Student: The target is a 3-hydroxyacyl-CoA dehydrogenase C-terminal domain-containing protein from a Candidatus Bathyarchaeota archaeon.

Target sequence: MEEIDASVKYVGGFPMGWFELVDYVGVDVEYDVSKILHEAHGERYKPRLELTEPLVTANRLGRKTGTGFYDWTKGRPPIASELAGRYDVERSWAVAANEAAWMVQEDVAEPESIDLGMKLGTGWASGPCEYADNKGLDWILDKLDAAYRQHKTELYKPSPLLKDYVKKGWTGKKARKGFHKYT

Starting minibinder: DEDEDEDEEDEEDEELEEILRIFRPFAAELTEDLREAIRTGKVNNDFIDALMGRPDEIMYLLKEEHPDLYKLLKKIKLRVVVYIFNVAINN

Predicted starting complex, target first:
Amino acid sequence: MEEIDASVKYVGGFPMGWFELVDYVGVDVEYDVSKILHEAHGERYKPRLELTEPLVTANRLGRKTGTGFYDWTKGRPPIASELAGRYDVERSWAVAANEAAWMVQEDVAEPESIDLGMKLGTGWASGPCEYADNKGLDWILDKLDAAYRQHKTELYKPSPLLKDYVKKGWTGKKARKGFHKYT
Amino acid sequence: DEDEDEDEEDEEDEELEEILRIFRPFAAELTEDLREAIRTGKVNNDFIDALMGRPDEIMYLLKEEHPDLYKLLKKIKLRVVVYIFNVAINN
């Protein structure tokens, strides 16, 4: 928990760790929405309810109740920077870009709205679509494929839209087209 | 009069100005850093820290002023947050 969040914050430069972010959003919200997404989209959203369900049952819903994964009664949880280092934060960006590709494919949102929603909703310095375009969509796809082989879970399965973009040569800023168009 | 020369760059600038209008009450430095971030995809750490202190207030104001946009941005946020968290806990 703390090791993941320290890596996300202090190596990744994200404003919150992932457990910290779930506490901020609400453990109940994560619990409920994860089940909805799992039912709608299958195994890539399969939640580990054994982590969230005990907290929901105990009314440990995060910041709004004073406790969740962390204690919030004294403000934001202190997460020691010395715990950072072993969690692969670039994998989190690849996953965020993959989810963005799913949303674009499903006509849920445009890339500009996805980037704006993450910046405004969570304080991210970069949205997932613009990050992916800067890295290269081919790099993102390779990262997902490697994680899929390593972890053998549908969570890392690349979206068809991401594969199609790479096949078409729409690999991002250097190709002048990816999620966004560049001139 | 020189103002017409802005018109063609203008969809981007008008979109930025509308976003800035929504969030102007939160801080002056937020306005400049948000504008820079949207235009360049780069933000400084001080802006990120300020935003992380007030993301609920920003989303609350958006809920009141632009409810359809709020609903969309909330949906986006939850999908990404849930997916990233599931990946983190399943390793």

Tutor: All the structures and binding effects we discuss are predicted by computation, not measured in a laboratory.

Student: In the binder's third helix, V81 rests against target L21. What does V81I do?

Tutor: Predicted affinity is essentially unchanged, so the starting design remains our template, the best design so far. Isoleucine keeps L21 and also reaches target T122. There seems to be room for an extra carbon, but no reward for it.

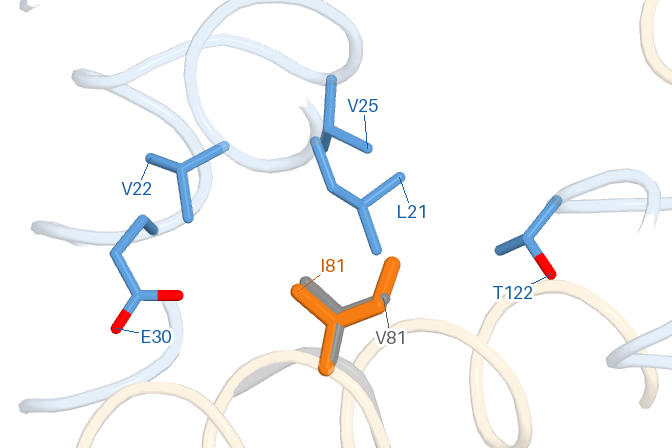
V81I beside target L21, V22, V25 and T122, with the old side chain gray, the new one orange and target residues blue. Each close-up shows one of several predicted models, with close polar atoms joined by dashes; the text goes by what most predictions agree on, which may be fewer bonds.

Student: Binder L73, in the same helix, lies over target G117. What about L73K?

Tutor: Predicted affinity falls, and the mutant cannot be placed reliably on the target. Glycine has no side chain, so leucine probably covers an exposed patch of helix where a charged lysine would be poorly accommodated.

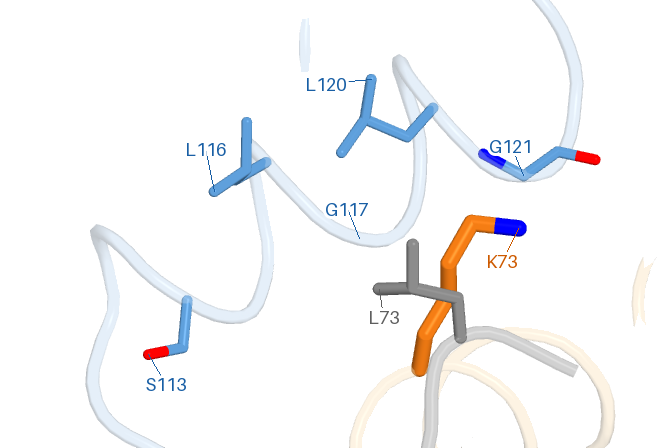
L73K with target S113, L116, G117 and L120.

Student: Binder F85 sits among target W18, F19, V22, E30 and F69. How does F85M fare?

Tutor: It underperforms in silico, and its binding mode is uncertain. Methionine is hydrophobic too, but a flexible chain likely fills this aromatic-rich pocket less well than a rigid ring.

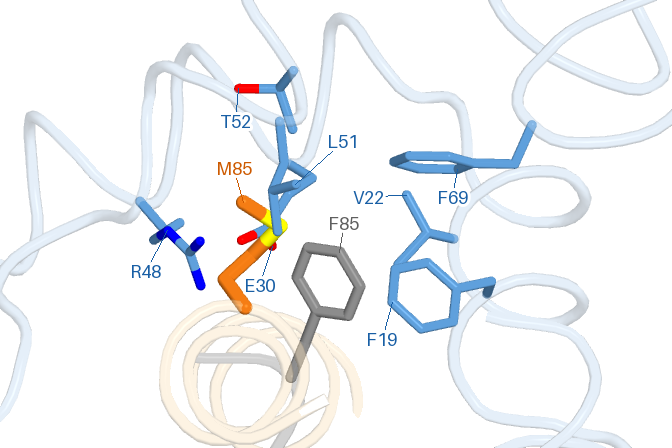
F85M with target F19, V22, E30 and F69.

Student: Next door, binder N86 hydrogen-bonds to the backbone of target Y45. And N86T?

Tutor: That is expected to hurt binding, and no dependable complex emerges. Threonine may be too short to make the same bond, and its branching near the backbone may suit the helix poorly.

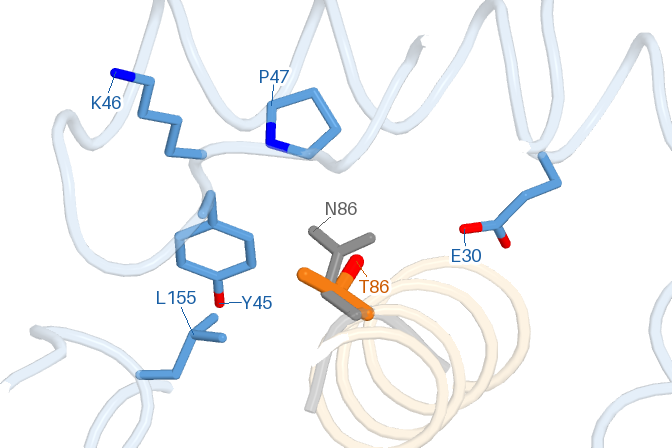
N86T with target Y45, K46, P47 and L155.

Student: Back at binder F85, in its pocket by target W18, F19 and F69, what happens with F85E?

Tutor: Predicted affinity decreases sharply, again without a trustworthy placement. Both replacements remove the ring, but glutamate would also bury a negative charge near target E30, which plausibly explains why it does worse than methionine.

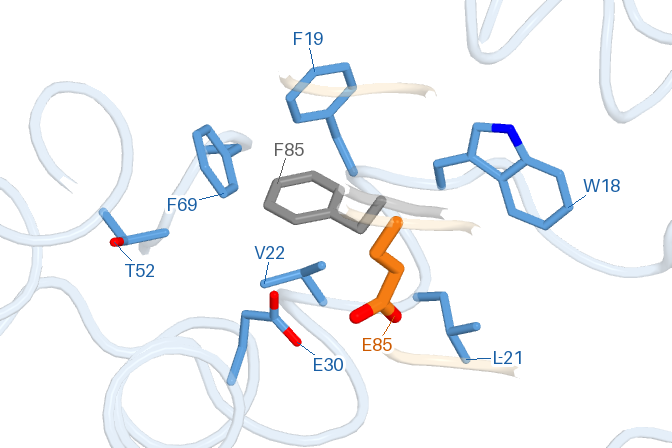
F85E with target W18, F19, V22, E30 and F69.

Student: P55, in the binder's second helix, touches target Y24. What does P55V do?

Tutor: Predicted affinity rises substantially, and this mutant becomes the template. Valine contacts target G121 instead. In the binder's first helix, R24 gains a salt bridge to target E112, and A27 meets target K119 and L120. Meanwhile, binder Y83 loses its hydrogen bond to target N98 and its packing on L155, and binder N86 loses its bond to target Y45.

Proline lacks the backbone NH used in helical hydrogen bonding, so replacing it may let the helices settle differently. The scattered changes suggest a repositioning that goes beyond valine's own contact.

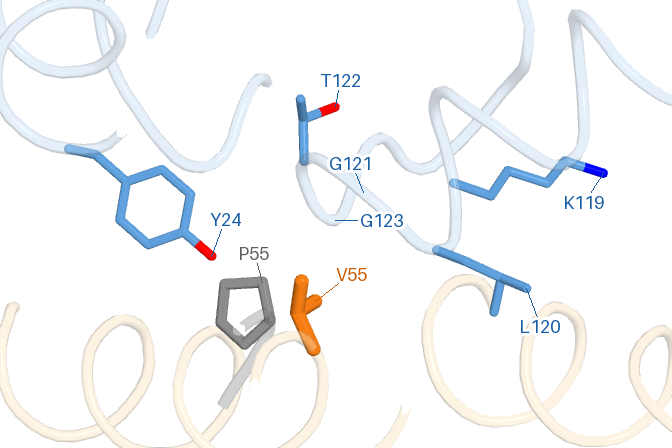
P55V with target Y24, L120, G121 and T122.

Student: Binder R79 forms salt bridges with target E99 and E106, hydrogen-bonds to Y45 and leans on L37 and M103, though target R44 brings a like charge close. What about R79W?

Tutor: The mutant is far inferior to the template by the score, and its position on the target is unreliable. Tryptophan offers hydrophobic surface but cannot pair with the glutamates, and its bulky ring may not fit where a slender arginine does.

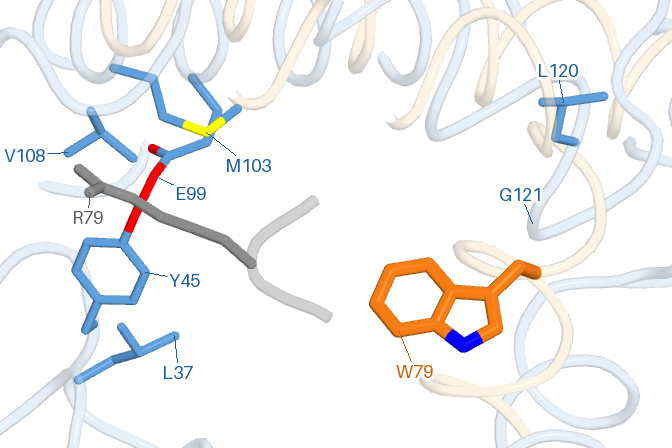
R79W laid onto the earlier design's pose, with target L37, Y45, E99 and M103.

Student: F23, in the binder's first helix, contacts target L120. How about F23I?

Tutor: Predicted affinity holds about level, so we keep the template. Isoleucine still meets L120, suggesting that a ring is optional here. Binder Y83 regains target L155, while binder I58 and M59 lose target L120 and G121, respectively.

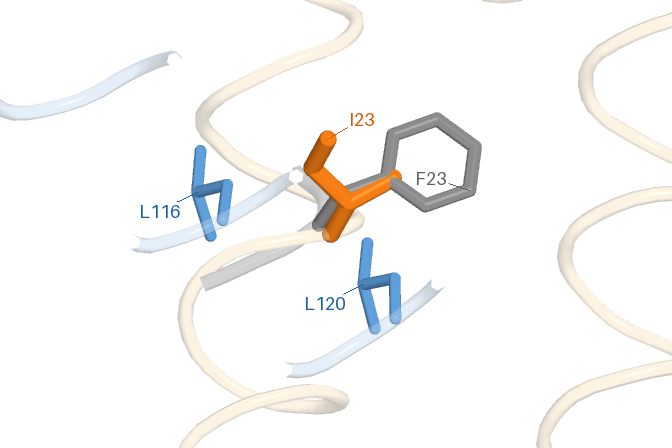
F23I with target L116 and L120.

Student: Binder I58 also touches target L120, from the second helix. Does I58L matter?

Tutor: It is expected to neither help nor hurt, and is not adopted. Leucine only grazes L120, so close packing from this position seems to contribute little.

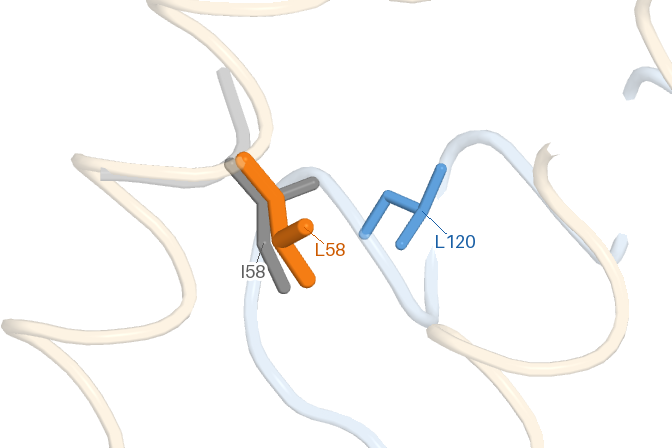
I58L with target L120.

Student: Binder L30, in the first helix, just brushes target K119 and L120. What does L30K do?

Tutor: Predicted affinity decreases. Lysine finds no lasting partner on the target. Binder A88 picks up target Y87, but binder R24 loses its salt bridge to target E112, and binder A27 leaves target K119 and L120. Perhaps a positive charge near K119, or the loss of a leucine supporting the binder's fold, displaces this helix.

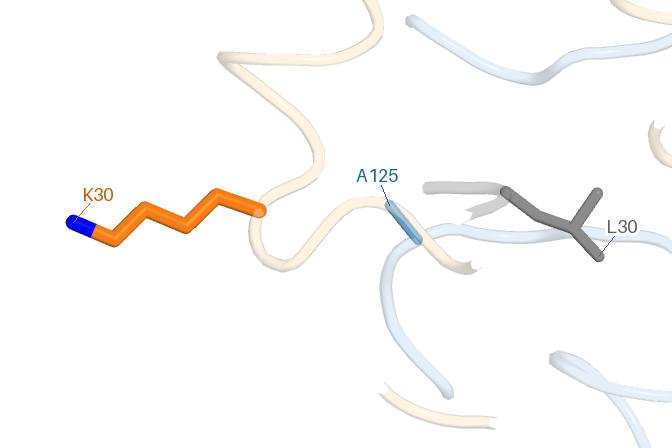
L30K near target A125, with the old binder laid onto the new pose.

Student: At the end of the binder's third helix, N90 lies against target R48 and L155. And N90R?

Tutor: The two are comparable in silico, so the template stands. Arginine keeps those contacts and hydrogen-bonds to the backbone of target K46 and P47. Binder Y83 also regains target L155, and the backbone of binder N91 bonds to target R91. These additions may merely offset the cost of pinning down a flexible, well-hydrated side chain.

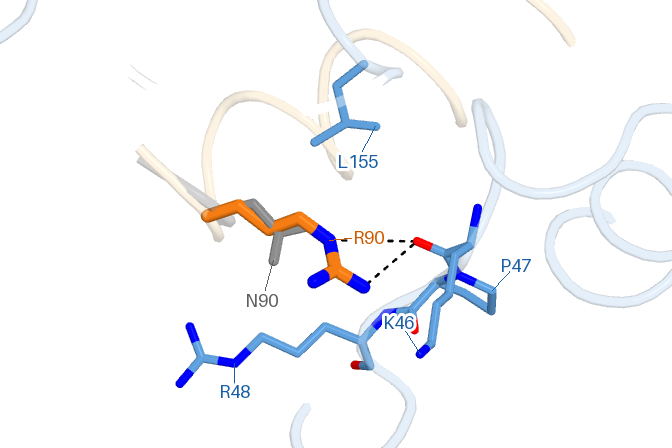
N90R with target K46, P47, R48 and L155.

Student: Binder L72 skims target V108, A109 and S113. What about L72Q?

Tutor: There is no appreciable change in predicted affinity, and leucine stays. Glutamine makes the same glancing contacts, so this position is probably peripheral enough to accept a polar group.

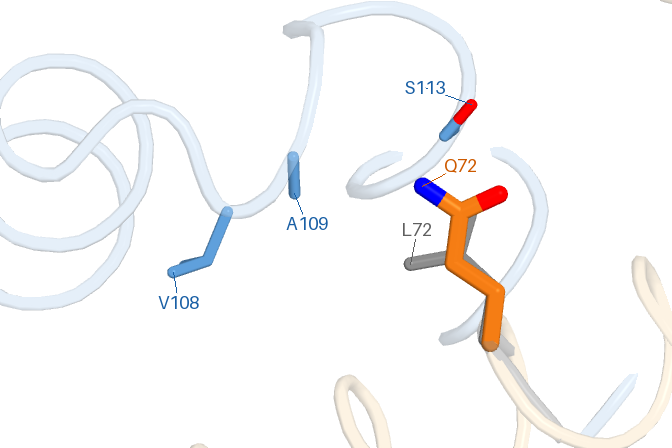
L72Q with target V108, A109 and S113.

Student: Binder L34, in the first helix, rests on target loop residues P15 and A125. How does L34M compare?

Tutor: It is on a par with the template by the score, and is not kept. Methionine touches the same residues, so this patch apparently accepts either hydrophobic shape.

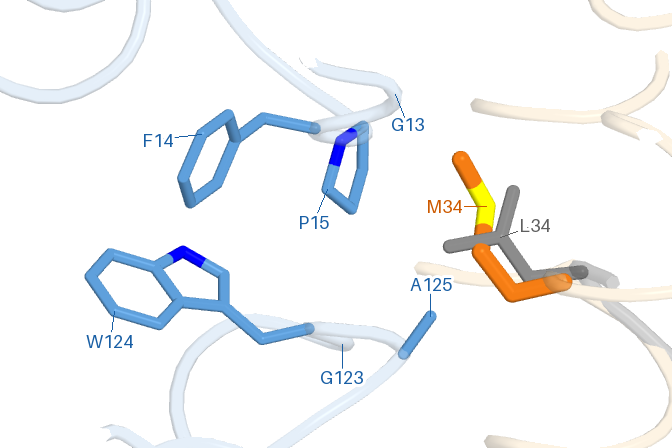
L34M with target P15, W124 and A125.

Student: In the template, binder Y83 contacts target R44, Y45, V95 and E99, and hydrogen-bonds to the backbone of L155. What does Y83Q do?

Tutor: It outperforms the template in silico and takes its place. Glutamine hydrogen-bonds to the backbone of target R44 and lies against Y45, E99 and L155. Binder N86 gains packing on target L155, and binder V87 on target Y87 and R91. Binder L73 loses target S113, binder F85 loses target W18, and binder N86 gives up a bond to the backbone of target K46.

A smaller, flexible amide may suit this partly polar site better than a ring, letting the end of the helix settle against the target.

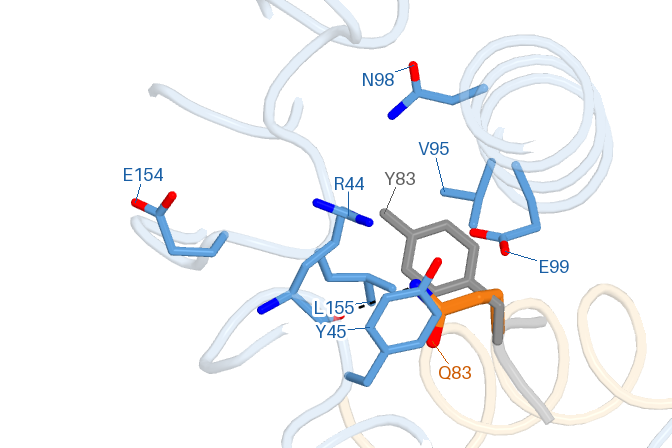
Y83Q with target R44, Y45, E99 and L155.

Student: Binder I84 nestles against target W18, A96 and W124. What about I84L?

Tutor: Predicted affinity barely moves, so isoleucine stays. Leucine keeps both tryptophans and exchanges A96 for target S92. Binder F85 and A88 gain target T52 and F19, respectively, while binder V80, V87 and N90 lose target W124, R91 and R48. The gains and losses seem to balance.

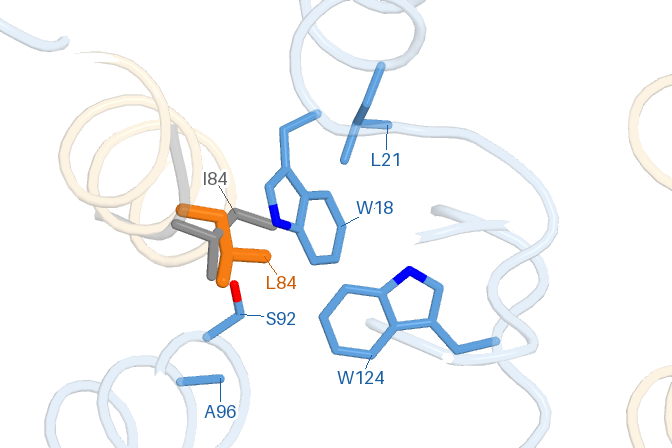
I84L with target W18, S92, A96 and W124.

Student: Which design is best overall?

Tutor: The one carrying P55V/Y83Q. It is far superior to the start by the score, and its interface is predicted with confidence.

Final sequence: DEDEDEDEEDEEDEELEEILRIFRPFAAELTEDLREAIRTGKVNNDFIDALMGRVDEIMYLLKEEHPDLYKLLKKIKLRVVVQIFNVAINN

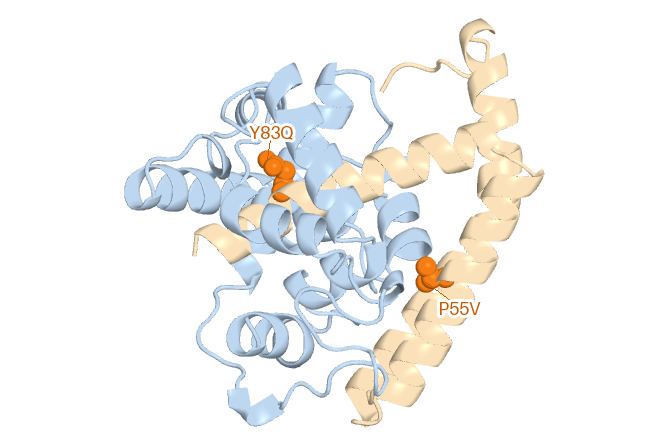
The final complex, with the target pale blue, the binder pale orange and the side chains that differ from the start as orange spheres.

Student: So what does this target want from a binder?

Tutor: The predictions favor a third helix that carries much of the interface through hydrophobic side chains, including I76, L78, V80, V81, V82, I84 and I89, although only 81 and 84 among these were varied. They favor phenylalanine at binder 85 for the pocket around target F19 and F69, leucine at 73 over target G117, and arginine at 79 for target E99 and E106. Near the target loop around Y45, the preference is for amides: glutamine at binder 83 and asparagine at 86.

The other helices cover target P15 and the stretch from K119 to A125, where valine at binder 55 is strongly preferred to proline. Similar hydrophobic residues are tolerated at binder 23, 34, 58, 81 and 84, as are glutamine at 72 and arginine at 90, all without predicted gain.

The predictions argue against putting charge at binder 30, 73 or 85, removing the ring at 85, or using tryptophan at 79 or threonine at 86. Added contacts alone do not guarantee higher predicted affinity.